User: The target is an RWD domain-containing protein from Drosophila.

Target sequence: MNTSSFEKLASFCKSLRDSELRTVALLGCPMKIRKSRHFFQLEVTIRGHVDTEMPPDSRISCKMVFMCPKFYPRSLPEVHIRSKKNFPDYLEDVIFSEYDRMTHLDRGSQYIIPMVSSALYMIEREEQKRSEHAIGENETRNL

Starting minibinder: MSKKLKKTIKIDAELSTEEELFKLVKESLKKADEGPAIVSFTFNKDKKNGRIFLNIVREIFEEE

The two are predicted to dock like this:
Amino acid sequence: MNTSSFEKLASFCKSLRDSELRTVALLGCPMKIRKSRHFFQLEVTIRGHVDTEMPPDSRISCKMVFMCPKFYPRSLPEVHIRSKKNFPDYLEDVIFSEYDRMTHLDRGSQYIIPMVSSALYMIEREEQKRSEHAIGENETRNL
Amino acid sequence: MSKKLKKTIKIDAELSTEEELFKLVKESLKKADEGPAIVSFTFNKDKKNGRIFLNIVREIFEEE
Repeated sequence: MNTSSFEKLASFCKSLRDSELRTVALLGCPMKIRKSRHFFQLEVTIRGHVDTEMPPDSRISCKMVFMCPKFYPRSLPEVHIRSKKNFPDYLEDVIFSEYDRMTHLDRGSQYIIPMVSSALYMIEREEQKRSEHAIGENETRNL
Repeated sequence: MSKKLKKTIKIDAELSTEEELFKLVKESLKKADEGPAIVSFTFNKDKKNGRIFLNIVREIFEEE
């Protein structure tokens, strides 16, 4: 492979990454990107955005961190979950099981979008379950 | 590569559209490739009013 072909591949991978970032931004999750010539790191804050009756201090959240290599998505990112708040341990296991499944079934695809979407869905479902439980205990909510 | 921080540039912006956001993000990502620098930016969209907040921090290091 000559230098021109290598540059074309890198440019294509960069294009796919940038397209994916735009899509993640449309999900409405706060994002932090740290980039140099040598690394690319994306941090997405995952928290429920559905109006619930849960107190703010009981809301579930985390930060999902993607360390993307130069040729992402051709090369797999490192994925980490950090800054967990009220985040049950089993959700992390489920999220990483989903990641493992994706990398086996659909190599070279964009992984950030489905990972963020899956995490967001799981958190919102968990919060909905907890909110329904809290409503039942409160009894002042008959409507 | 760079060993010592030379300068820090901070920009805070409030934007009306995703197009404006992505244009600034793309420009900032290009600047991370142009020298011994780390570019960090944070952005989110307020779902209640549609306002977009962007913070950019560019850390410039001494040349190798």

Reply: Every structure and binding outcome here comes from prediction, not measurement.

User: For the first step, does K45F improve binding over the starting design?

Reply: No, predicted binding is on a par. Lys45, on the binder's second strand, has no consistent partner, while Phe45 rests against target Ala25. That hydrophobic contact brings no clear benefit, so the starting sequence remains the working design.

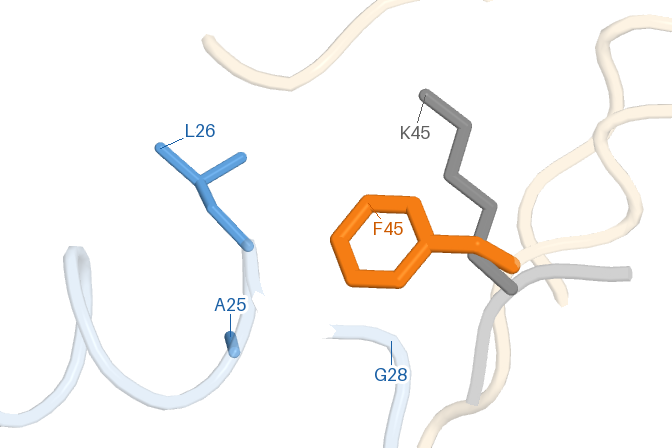
K45F near target Ala25, Leu26 and Gly28, with the old side chain gray, the new one orange and target residues blue. These views use one predicted model apiece and draw its polar contacts as dashes; the description keeps to bonds found in a majority of the models.

User: Is the D33Q variant going to bind worse?

Reply: Yes, it is predicted to be far worse. Asp33, on the binder's first helix, forms salt bridges with target Lys14 and Lys35. With neutral glutamine, the binder cannot be placed reliably, suggesting that the negative charge helps anchor it.

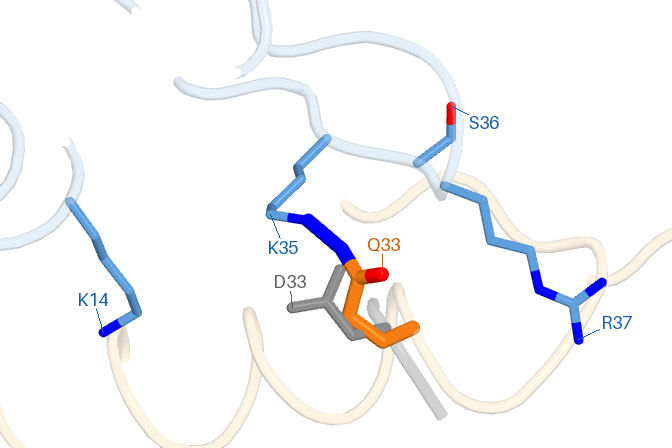
D33Q with target Lys14, Lys35, Ser36 and Arg37.

User: Should D33S be avoided?

Reply: Yes, predicted binding drops, though less steeply. Serine also gives up the salt bridges to the target lysines, and the binding arrangement is again uncertain. A small polar group apparently cannot replace the charge.

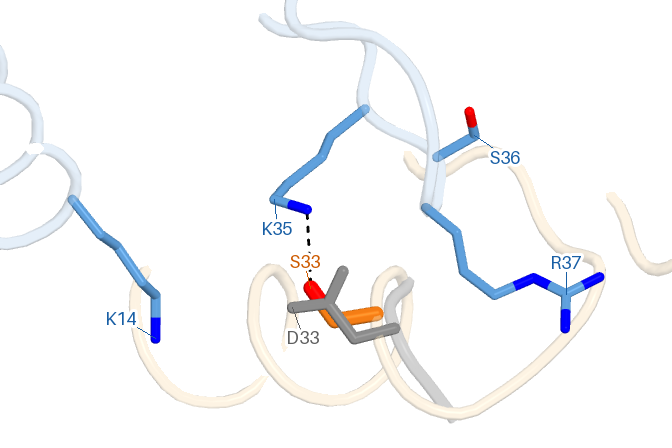
D33S with target Lys14, Lys35, Ser36 and Arg37.

User: Does E59Q show enhanced affinity over the working design?

Reply: No, computed affinity is comparable. Neither glutamate nor glutamine at this third-strand position engages the target consistently. Binder Ile38 loses its contact with target Arg34 at no evident cost, and Glu59 stays.

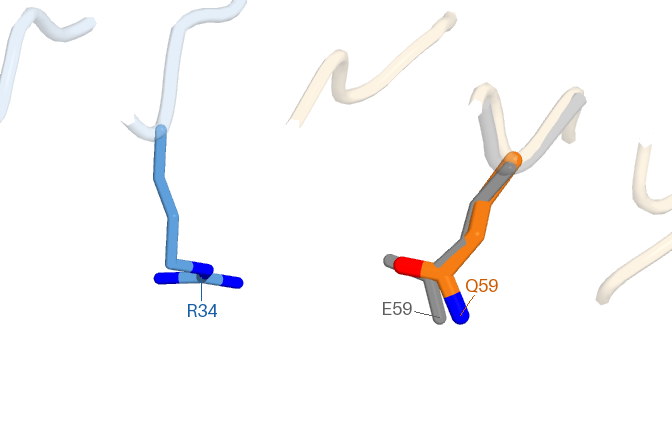
E59Q with target Arg34.

User: Identify the impact of F43I on binding strength.

Reply: Predicted strength increases greatly. On the binder's second strand, Phe43 lies against target Ala25 and Met31 and makes a backbone hydrogen bond with the latter. Ile43 keeps only the hydrogen bond, while neighboring Thr42 gains contact with target Lys32. Beta-branched isoleucine favors strand geometry, which may help the two proteins' strands pair. F43I joins the working design.

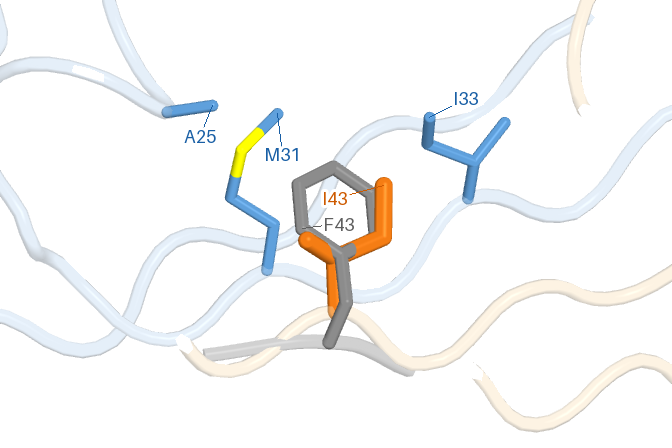
F43I with target Ala25, Met31 and Ile33.

User: Compared with that working design, does D33W improve binding?

Reply: No, modelled binding declines sharply. Tryptophan removes the salt bridges to target Lys14 and Lys35, and no dependable complex emerges. Substitutes of very different sizes all fare badly here, pointing to lost charge as the shared cause.

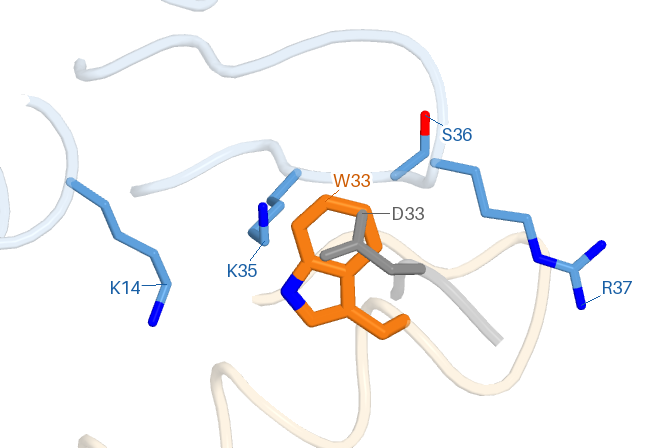
D33W with target Lys14, Lys35, Ser36 and Arg37.

User: Will L29F bind worse?

Reply: No, it is predicted to bind better. Leu29, on the binder's first helix, touches target Lys35; Phe29 also reaches target Leu21, Ile33 and Phe40. The larger ring probably fills this hydrophobic patch more fully, outweighing binder Ala32's lost contact with target Lys35 and lost backbone hydrogen bond to target Arg37. The mutation is carried forward.

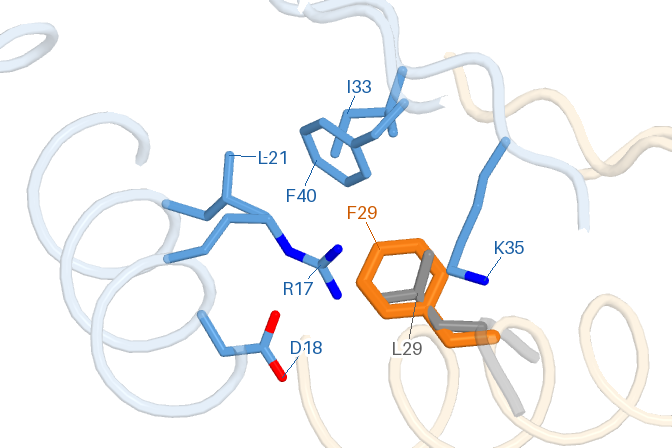
L29F with target Arg17, Asp18, Leu21, Ile33, Lys35 and Phe40.

User: Is F22Y a mutation to avoid?

Reply: Yes, computed binding drops steeply. Phe22, on the binder's first helix, sits against Leu21, Arg22 and Ala25 of the target helix, whereas tyrosine retains only Arg22. Its hydroxyl may be hard to accommodate on this largely nonpolar surface.

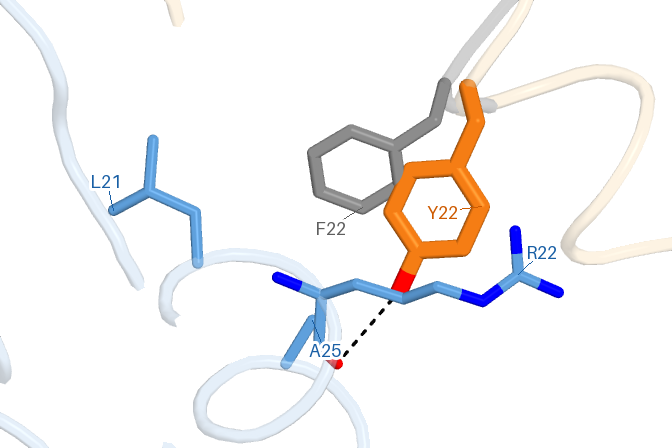
F22Y with target Leu21, Arg22 and Ala25.

User: Does F22D enhance affinity?

Reply: No, predicted affinity is diminished, though less than with tyrosine. Binder Asp22 forms a salt bridge with target Arg22 but abandons Leu21 and Ala25. Elsewhere, binder Ala32 regains its earlier contacts, while Ile38 and Thr42 lose target Arg34 and Lys32, respectively. The charge pair may only partly repay the lost hydrophobic packing, and Phe22 stays.

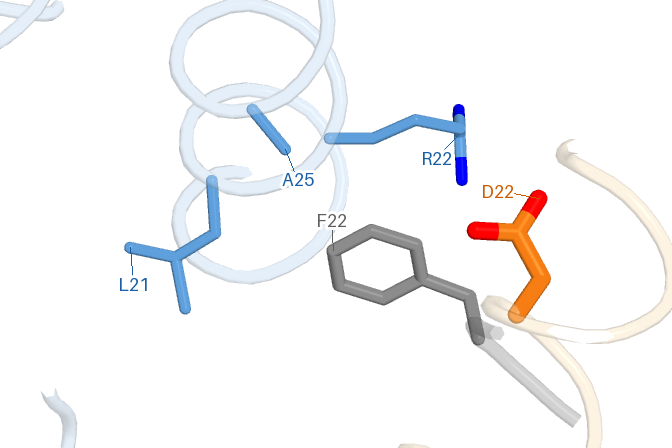
F22D with target Leu21, Arg22 and Ala25.

User: What does F41I do to binding strength?

Reply: Modelled strength increases greatly. Phe41, on the binder's second strand, meets target Ile33 through both packing and a backbone hydrogen bond. Ile41 keeps just the bond, and binder Ala32 recovers contact with target Lys35. The contacts alone do not explain so large a gain, though isoleucine's strand preference may again help. F41I enters the working design.

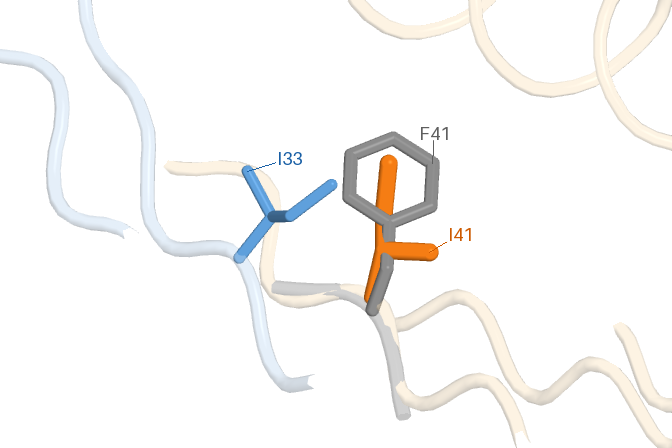
F41I with target Ile33.

User: Does A32T improve on that working design?

Reply: No, predicted binding declines sharply. Ala32, on the binder's first helix, tucks against target Lys35, but threonine finds no steady partner. Binder Asp33 also loses its salt bridge to target Lys14, and binder Lys26 and Phe29 lose target Asp18. The larger side chain may disturb how the helix sits.

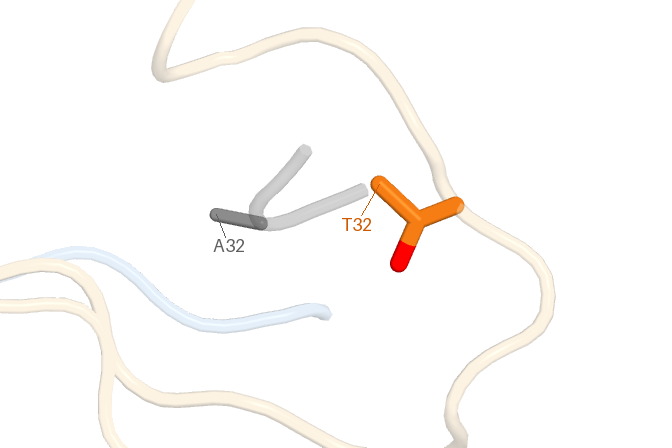
A32T, with the old binder overlaid on the new pose.

User: Is A37G going to bind worse?

Reply: No, it is expected to bind about equally. Either residue at this second-strand position only grazes target Lys35, Ser36 and Arg37, so the methyl group seems dispensable. Target Lys35 trades packing with binder Ala32 for packing with binder Val39. The working design keeps Ala37.

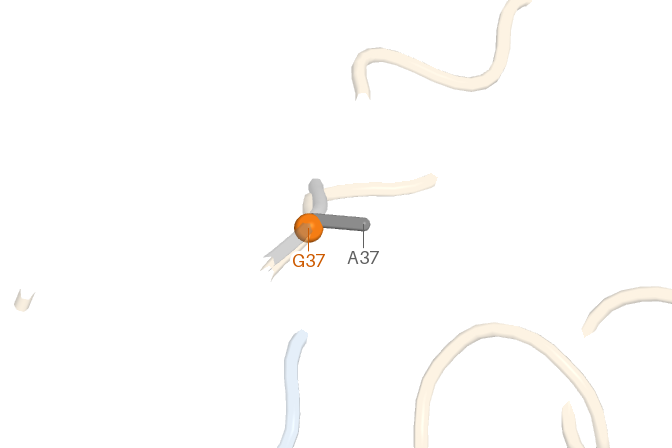
A37G in close-up.

User: Should F29R be avoided?

Reply: Yes, computed binding drops greatly. Binder Arg29 still touches target Lys35 and forms a salt bridge with target Asp18, but loses the ring's contacts with target Leu21, Ile33 and Phe40. It also brings positive charge near target Arg17. Binder Lys26 and Thr42 lose contacts too. Lost packing and repulsion probably outweigh the new bridge.

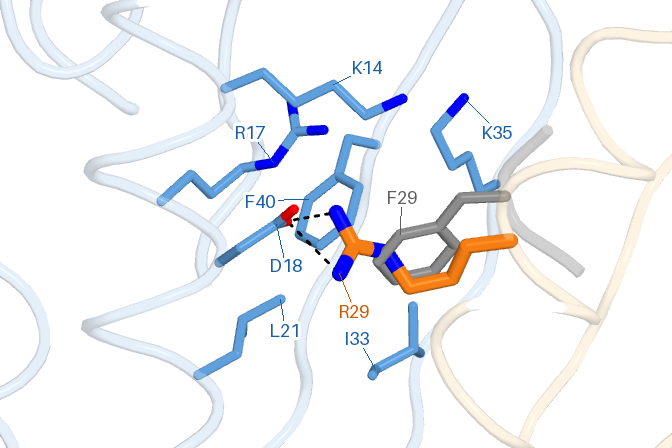
F29R with target Lys14, Arg17, Asp18, Leu21, Ile33, Lys35 and Phe40.

User: Does A32D show enhanced affinity?

Reply: No, predicted affinity is much diminished. Despite its complementary charge, aspartate loses alanine's contact with target Lys35 and gains no lasting replacement. Binder Lys26 parts from target Asp18, and binder Gly35 loses its backbone hydrogen bond to target Arg37. Together with threonine, this suggests that position 32 suits a small nonpolar residue.

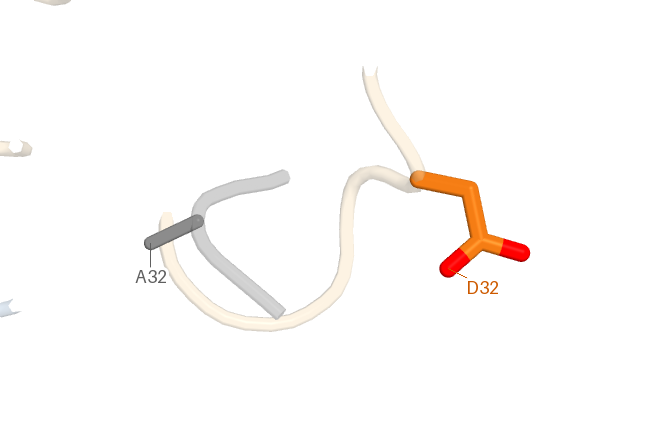
A32D, with the old binder overlaid on the new pose.

User: Identify the impact of P36D.

Reply: Modelled binding strength is essentially unaffected. Pro36, in a binder loop, only brushes target Arg37, whereas aspartate forms a salt bridge with it. Binder Lys26 meanwhile loses target Asp18. The changes may offset each other, and Pro36 stays.

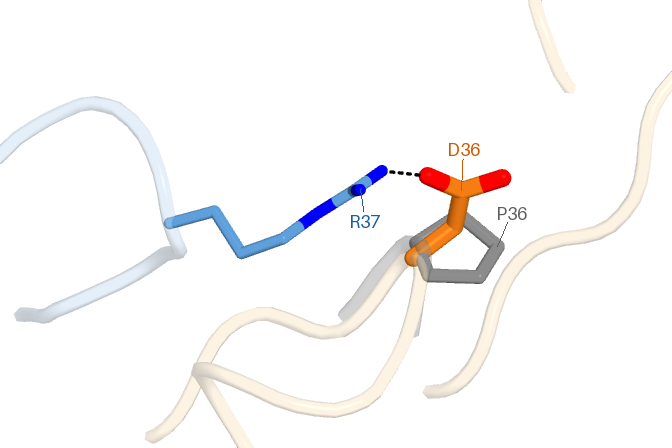
P36D with target Arg37.

User: Does S40W improve binding?

Reply: No, predicted binding is on a par. Ser40, on the binder's second strand, scarcely reaches target Ile33 and Arg34. Tryptophan leans on that arginine, and binder Lys47 gains a hydrogen bond to the backbone of target His49. These additions seem to count for little, and the mutation is not kept.

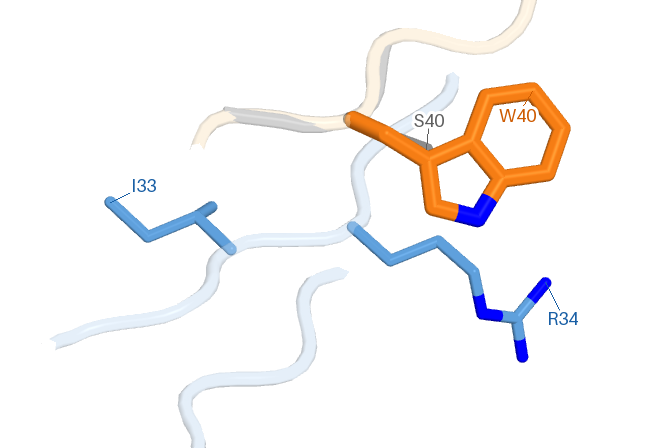
S40W with target Ile33 and Arg34.

User: Will I38M bind worse?

Reply: No, about equally in the predictions. Ile38, on the binder's second strand, contacts target Arg34 and Phe39; flexible methionine adds target Lys35 and Ser36. Target Arg37 switches its hydrogen bonding from the backbone of binder Gly35 to those of Asp33 and Glu34, while binder Lys26 loses target Asp18. The rearrangement yields no clear gain, so Ile38 stays.

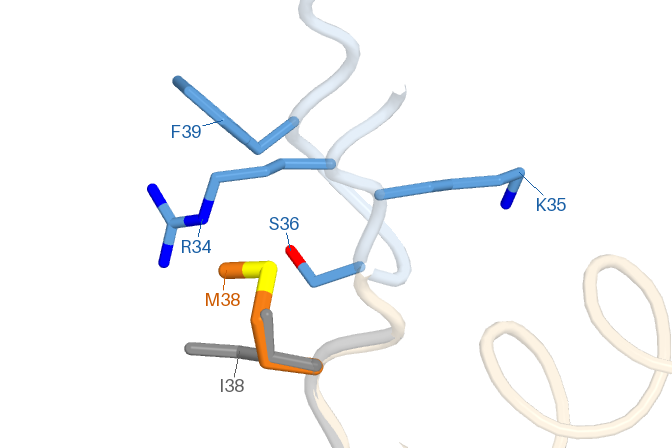
I38M with target Arg34, Lys35, Ser36 and Phe39.

User: Should S40D be avoided?

Reply: Not necessarily; it is predicted to be neutral. Where serine makes only glancing contact, binder Asp40 presses against target Arg34 and forms a salt bridge. The cost of shedding water may cancel that attraction. This step leaves the working design unchanged.

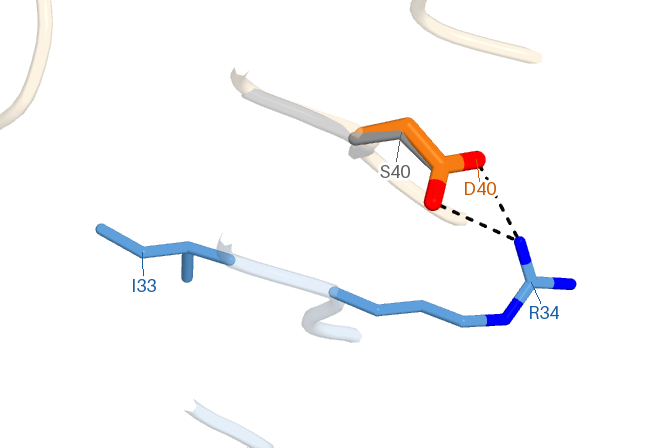
S40D with target Ile33 and Arg34.

User: Which design ranks best overall?

Reply: The L29F+F41I+F43I variant, which has a confidently modelled interface and is predicted to bind far better than the start.

Its sequence: MSKKLKKTIKIDAELSTEEELFKLVKESFKKADEGPAIVSITINKDKKNGRIFLNIVREIFEEE

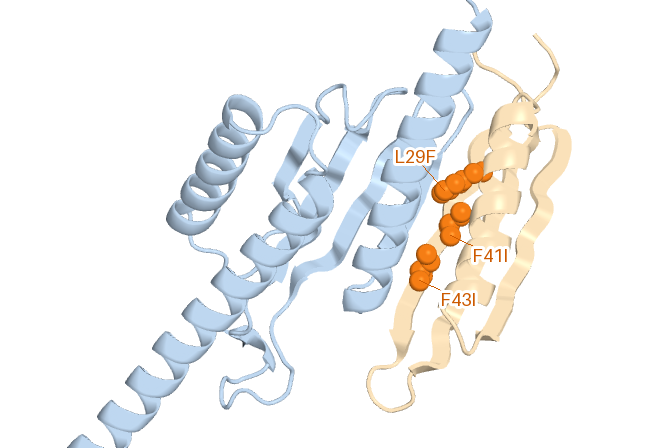
The final complex, with the target pale blue, the binder pale orange and side chains that differ from the start as orange spheres.

User: What does this target want from a binder?

Reply: The predictions favor a paired strand with a closely fitted helix beside it. Binder Val39, Ile41 and Ile43 make backbone hydrogen bonds with target Lys35, Ile33 and Met31, respectively, and isoleucine is strongly preferred to phenylalanine at 41 and 43.

On the binder helix, they favor phenylalanine at 22, against target Leu21, Arg22 and Ala25, and at 29, against target Leu21, Ile33 and Phe40. Position 32 does best as a small alanine, and 33 as a negatively charged aspartate pairing with target Lys14 and Lys35.

They argue against polar or charged replacements at binder positions 22 and 29, larger polar residues at 32, and losing the charge at 33. Extra packing or salt bridges from positions 36, 38, 40 and 45 are tolerated but bring no clear predicted gain.